# Designing a minibinder against a Bacillota Nudix hydrolase

The target was a Nudix hydrolase domain-containing protein from Bacillota, possibly just one domain of the full protein.

Target sequence: MRVIRREEIYRGRVITVRRDLIELDGKERVWDVVAHPGAVVVLPVDGDDVLLVRQYRYAAGEALLELVAGACEPGEDPAETAQRELQEEAGFRAGRLTKLAEFYSAPGFCTEKLHLFAAEELTPSRLPMDEDERIELVRLPLDEVVRMAVAGELRDAKTLAGVLLYARLRGR

The site combined an exposed helix, nearby strands and flanking loops, with many charged side chains around a small nonpolar patch. The binder was a 70-residue miniprotein that met this surface with two helices.

Starting binder: GRIEEAKKRVREAFQRLLDEGYELFLEFAKKVDKDDPEQYAEYEREKRALRRLHRFLFREERRLLRRLDQ

Computed backbone of the complex, before any changes:
Amino acid sequence: MRVIRREEIYRGRVITVRRDLIELDGKERVWDVVAHPGAVVVLPVDGDDVLLVRQYRYAAGEALLELVAGACEPGEDPAETAQRELQEEAGFRAGRLTKLAEFYSAPGFCTEKLHLFAAEELTPSRLPMDEDERIELVRLPLDEVVRMAVAGELRDAKTLAGVLLYARLRGR
Amino acid sequence: GRIEEAKKRVREAFQRLLDEGYELFLEFAKKVDKDDPEQYAEYEREKRALRRLHRFLFREERRLLRRLDQ
């Protein structure tokens, strides 16, 4: 497989859409790719409780209950992003961050790779959020969040993956 | 033991620095008229500076905690 040409179709604030013309087995093919920076997903744990956020997701057209998440910025490694996003969205700093997994959100067309962390030993510590973000902090027992996942009440893929993986790792 | 107590003191010291930085930012932010483009640009610059400080402190904290484990 050889890339013949890459063409930027659209450049937005968060995503870039590109069109790659490639040669595969002597034939030309076109792939449309959404380029997205790497991101983190943070599962904040406080005893038997998990901290989640509720926020309106314009693309989905509804408010969703989610784990803390956000894009990496230039010059940040994923652990740095995880700590920053936790402080911005939940108002806590983790004394311990444990990398649990990496996975793609939508690899059929998007480059976004998510880095999942468990955040423990939480202490109040804040950073300012962007003005256009409206985020409500929600504290729930882990078992309740797992029940919600199984019942189809969580509708965000990275949140499902993070909650169920963490519960399984704890022997649930 | 002695190592775990030292780590706790390191975490507490960095927590104080982070808290102080945030409080200074809040005092600045209270005085900003975000509808004024020049003041909004300054607010954004100070927000980025606070993020850079937090990243630096987090890196230094991790470095010191690793050295205590050696």

Nothing here was made or tested in a lab, so all structures and outcomes are predictions. Each design added one swap to the working design, meaning the best one so far, and was compared with it.

## The L127–P128 patch and the R93 strand

L50P changed a leucine in binder helix 2 that rested against target L127 and P128. Predicted affinity was far lower, and no reliable binding pose emerged. Proline lacks a backbone NH and tends to kink helices, so it probably distorted helix 2 as well as removing a nonpolar contact.

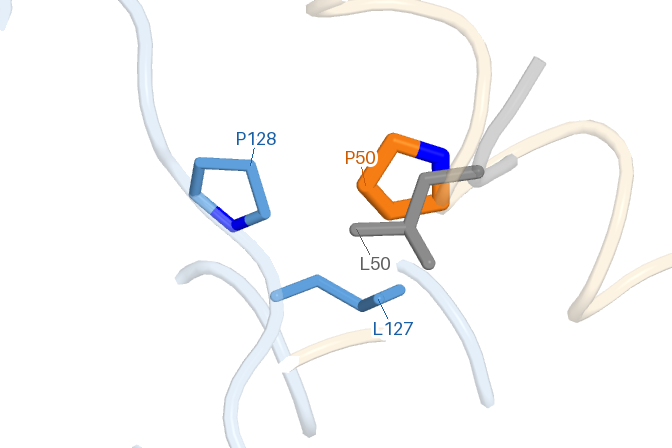
L50P beside target L127 and P128, with the old side chain gray, the new one orange and target residues blue. In every panel, a dashed line is a polar contact in that particular model; the text counts only contacts that most of the models share.

F14K, in binder helix 1, replaced a phenylalanine that only grazed target R93. This design badly underperformed in silico and had no convincing placement on the target. Such a marginal contact hardly explains that. The ring may have supported the binder's own fold, or the lysine may have been repelled by R93.

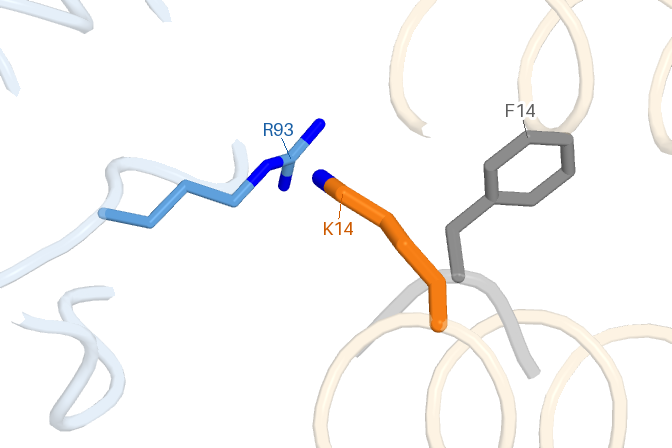
F14K shown with target R93.

In helix 2, binder E61 formed a salt bridge with the same target arginine, and E61Y put a tyrosine there. The modelled interaction got much weaker, leaving the binder's position uncertain. Aromatic rings can stack against arginine, but here that apparently could not replace the charge pair.

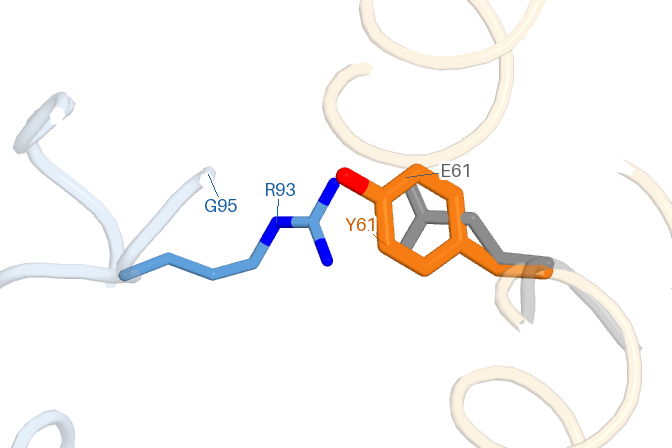
E61Y overlaid on the working design's pose, with target R93 and G95.

E61Q exchanged that salt-bridging glutamate for its neutral amide. Predicted affinity was again far lower, with no dependable pose. Glutamine has nearly the same shape and can still hydrogen-bond, which suggested that the negative charge itself mattered opposite target R93.

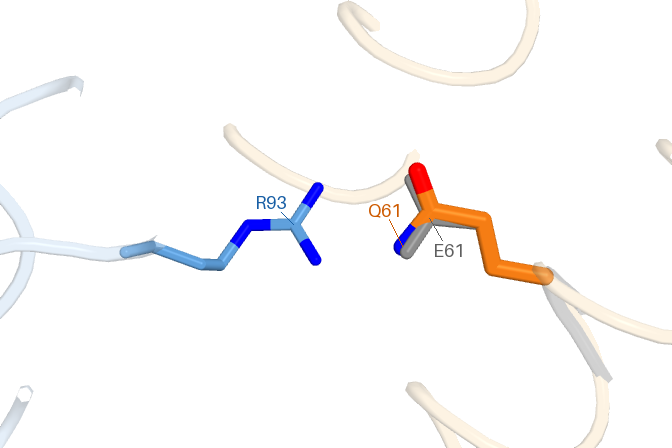
E61Q overlaid on the working design's pose, with target R93.

F25V shrank a helix 1 side chain that lay against target P128. The design underperformed by a wide margin in silico, and its binding mode was unresolved. Aromatic faces pair well with proline rings, whereas valine was probably too short to reach and is also a poorer helix former.

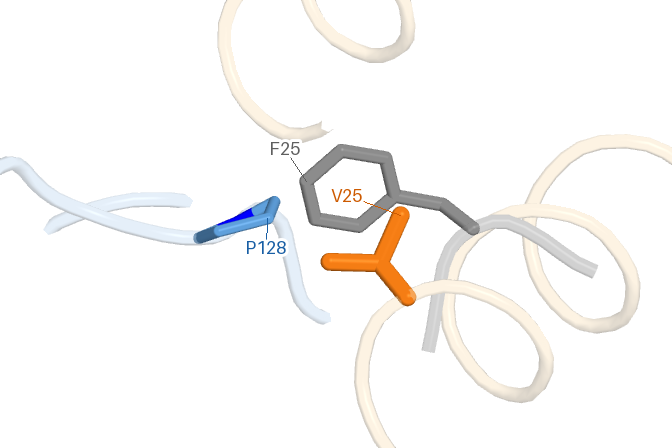
F25V next to target P128.

## Helix 2 along the target helix

Binder H54 hydrogen-bonded to target Q87 and leaned on L127. With H54L, the modelled interaction became far weaker, and no trustworthy pose was found. Leucine offers neither a polar group nor a flat ring, and either loss could have been responsible.

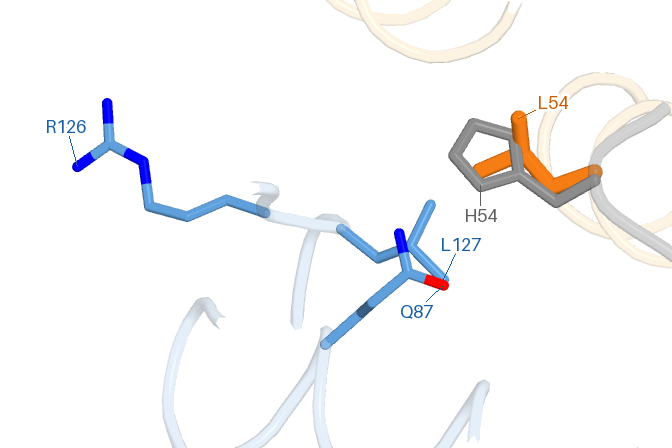
H54L among target Q87, R126 and L127.

R62Q neutralized a binder arginine that paired with two target acids, D77 and E80. Predicted affinity was lower, though less drastically than with the earlier swaps. The glutamine made no lasting contact with the target, so the lost salt bridges were the likely cost. The starting binder remained the working design.

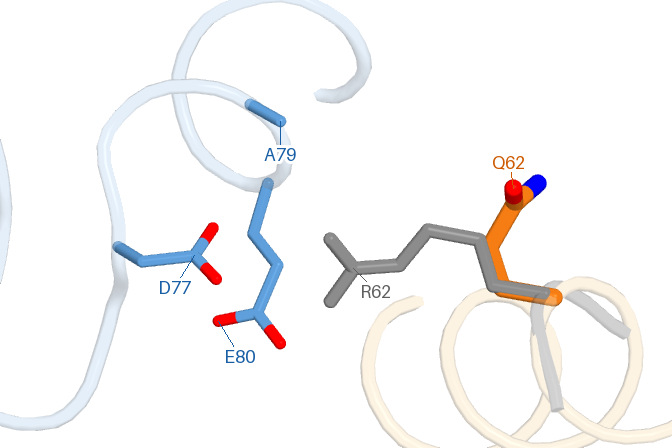
R62Q with target D77, A79 and E80.

## Helix 1 between Q87, R93 and S125

L18E put an acid in place of a binder leucine that lay along target R93. It outperformed the starting binder in silico and became the working design. The glutamate kept that side-on contact while adding a salt bridge to R93 and a hydrogen bond to target Q87. Elsewhere, binder Q15 settled against target R93, binder D19 hydrogen-bonded to target S125, and binder R55 paired with target E73. Glutamate probably suited the spot because its carbon stem could do some of leucine's job while its tip satisfied polar neighbors.

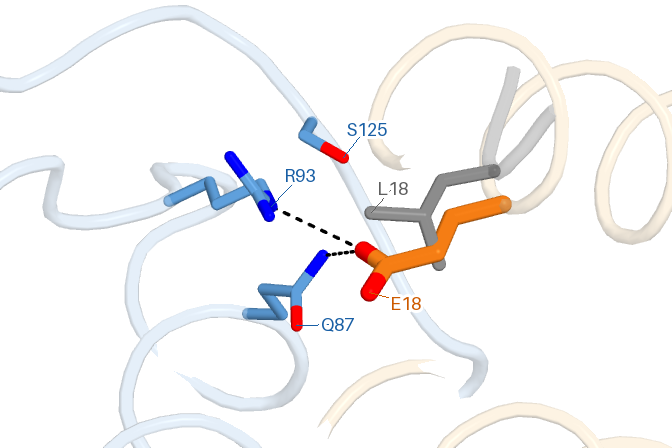
L18E surrounded by target Q87, R93 and S125.

Binder Q15 now touched target R93 and hydrogen-bonded to T123 and the backbone of P124. Q15N shortened it by one carbon. The modelled interaction got stronger, and the swap was carried forward with L18E.

Asparagine made the same contacts. Binder E18 gained a hydrogen bond to target S125, while binder D19 lost its own and binder R55 let go of target E73. These changes did not clearly explain the gain, though a shorter amide may give up less flexibility on binding.

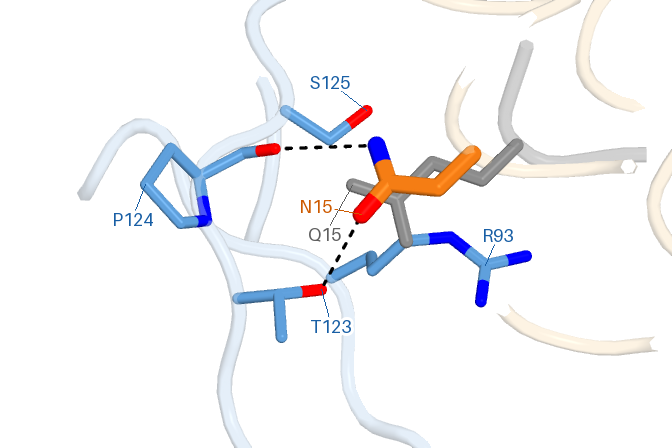
Q15N with target R93, T123, P124 and S125.

## Helix 2 opposite Q87 and the acidic residues

H54F returned to the binder histidine that hydrogen-bonded to target Q87 and touched L127. Predicted affinity was higher, so F54 joined the working design. The phenyl ring sat against both residues without the hydrogen bond, and binder F58 lost a contact with target L97.

Taken with the leucine result, this suggested that a flat ring mattered more than polarity or hydrophobicity alone. Leucine had been tried on the starting binder, however, so the comparison was imperfect. Binder E18 had since given target Q87 another hydrogen-bond partner.

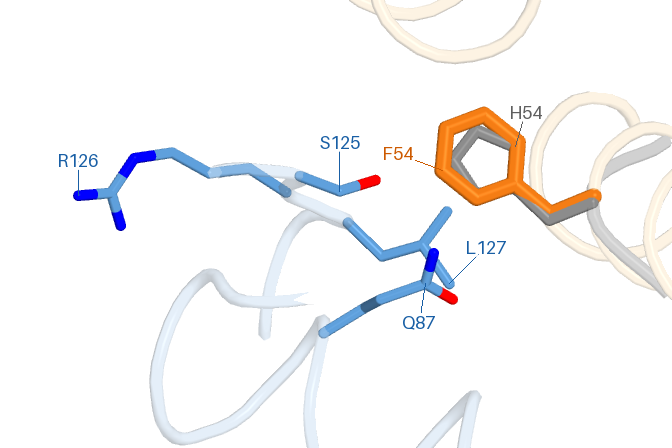
H54F beside target Q87, S125, R126 and L127.

Binder R51 formed salt bridges with target E73 and E88 and touched L127, but also sat near the like-charged target R84. R51K left predicted affinity about the same and was not kept. Lysine retained E88 and L127, traded E73 for target D130 and avoided R84, while binder R62 lost its bridge to target E80. The gains and losses plausibly cancelled.

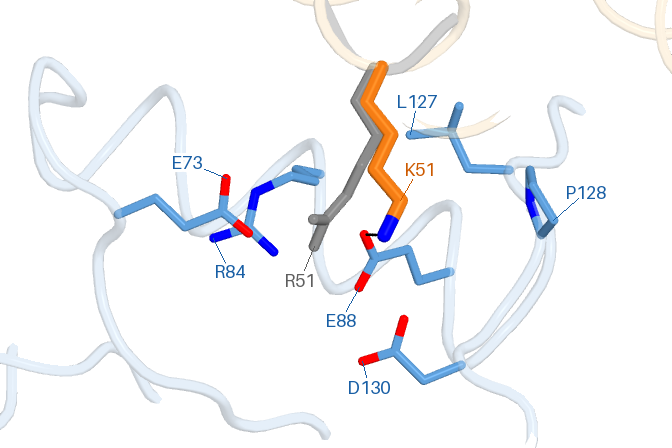
R51K amid target E73, R84, E88, L127, P128 and D130.

F54W enlarged the binder ring resting on target Q87 and L127. This design underperformed the working design in silico. Tryptophan kept both contacts, hydrogen-bonded to Q87 and also reached target E80, Q83 and R84. Its neighbors shifted, though. Binder F58 left target A79, and binder R62 lost target E80. Binder R55 picked up that acid but came close to the positive target R84. The larger ring probably crowded the interface, so F54 stayed.

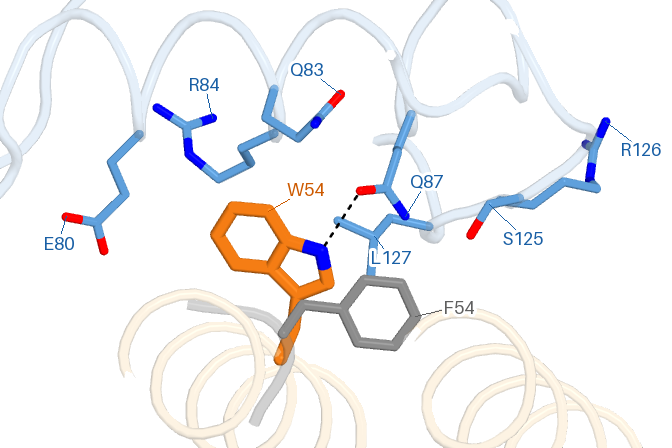
F54W with target E80, Q83, R84, Q87, S125, R126 and L127.

R62Q was then tried on the current working design, where the arginine still bridged target D77 and E80. This time the modelled interaction was essentially unchanged, and R62 was retained. Glutamine again found no stable partner. Binder F58 regained target L97, and binder R55 lost its salt bridge to target E76. Perhaps the intervening swaps had made these peripheral charge pairs less necessary.

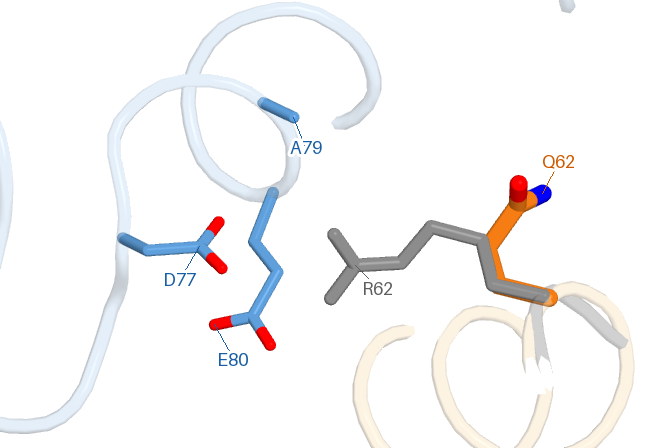
R62Q in the updated binder, with target D77, A79 and E80.

## The target strands and the rim around E88

R11K changed a helix 1 arginine whose only target contact was with G95. Predicted affinity came out higher, and the swap entered the working design. Lysine stayed against G95, hydrogen-bonded to its backbone and formed a salt bridge with target E121. Its compact amino group apparently fitted between those partners better than arginine's broad guanidinium.

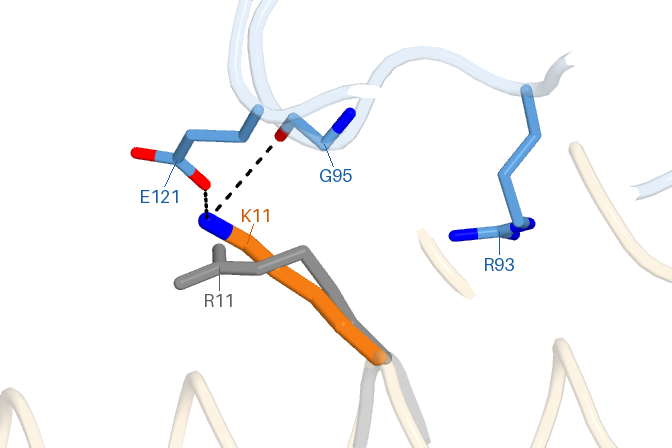
R11K near target R93, G95 and E121.

E61L replaced the binder glutamate paired with target R93, this time with a nonpolar residue. The modelled interaction was much weaker, and no credible pose remained. As with tyrosine and glutamine, the missing charge was the likeliest cause, even though binder E18 now offered R93 another acid.

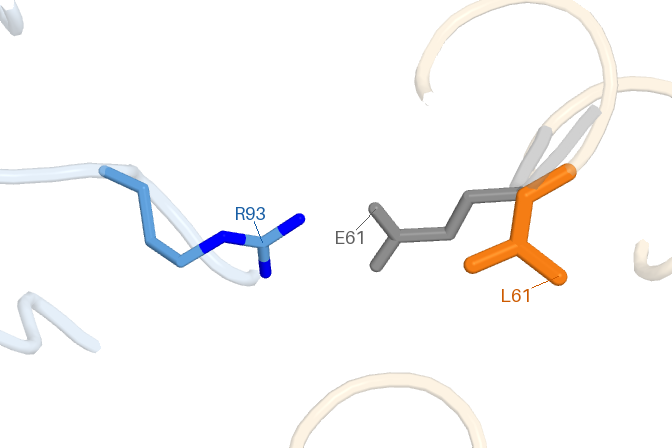
E61L overlaid on the working design's pose, with target R93.

R51Y put a neutral ring in place of the binder arginine that bridged target E73 and E88, touched L127 and lay near R84. It performed on a par with the working design in silico and was not adopted. Tyrosine contacted target R84, E88, L127 and P128, with hydrogen bonds to E88 and the P128 backbone, and binder F58 touched target L97 again. Those contacts and the relief of repulsion seemingly offset the lost salt bridges.

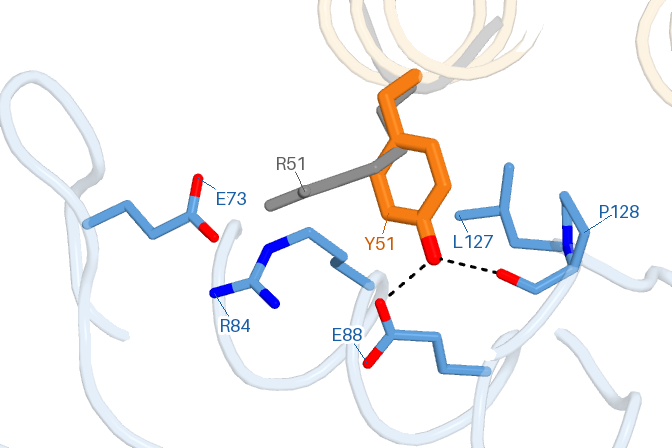
R51Y among target E73, R84, E88, L127 and P128.

## What this target wants from a binder

The best design carried R11K, Q15N, L18E and H54F. It far outperformed the starting binder in silico, with a confidently predicted interface.

Final binder: GRIEEAKKRVKEAFNRLEDEGYELFLEFAKKVDKDDPEQYAEYEREKRALRRLFRFLFREERRLLRRLDQ

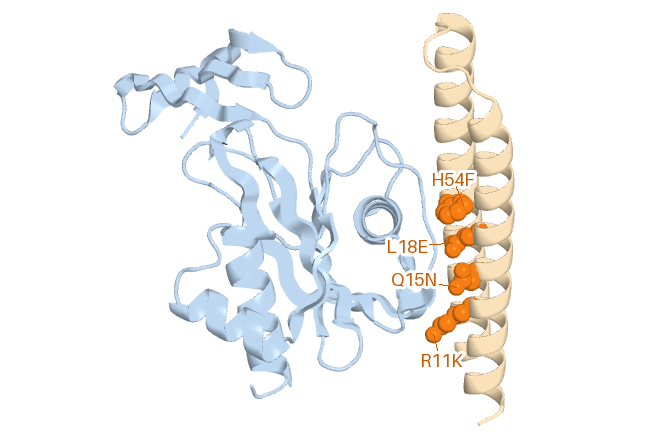
The final complex, with the target pale blue, the binder pale orange and side chains that differ from the start as orange spheres.

The predictions favored acids at binder positions 18 and 61, both facing target R93. Along helix 1, they also preferred lysine at 11 for target G95 and E121, and asparagine at 15 for target T123 and P124.

Over target L127 and P128, they favored keeping binder F25 and L50, with a phenylalanine at 54 spanning target L127 and Q87. Binder Y22 and F58 also made nonpolar contacts but were never varied. The charged rim looked more forgiving: position 51 accepted arginine, lysine or tyrosine, and the value of binder R62 depended on the rest of the sequence.

The swaps to avoid, according to the predictions, were neutral residues at binder position 61, proline at 50, valine at 25, lysine at 14, and leucine or tryptophan at 54. At that last position, a ring that fitted its space appeared to matter more than one that touched more of the target.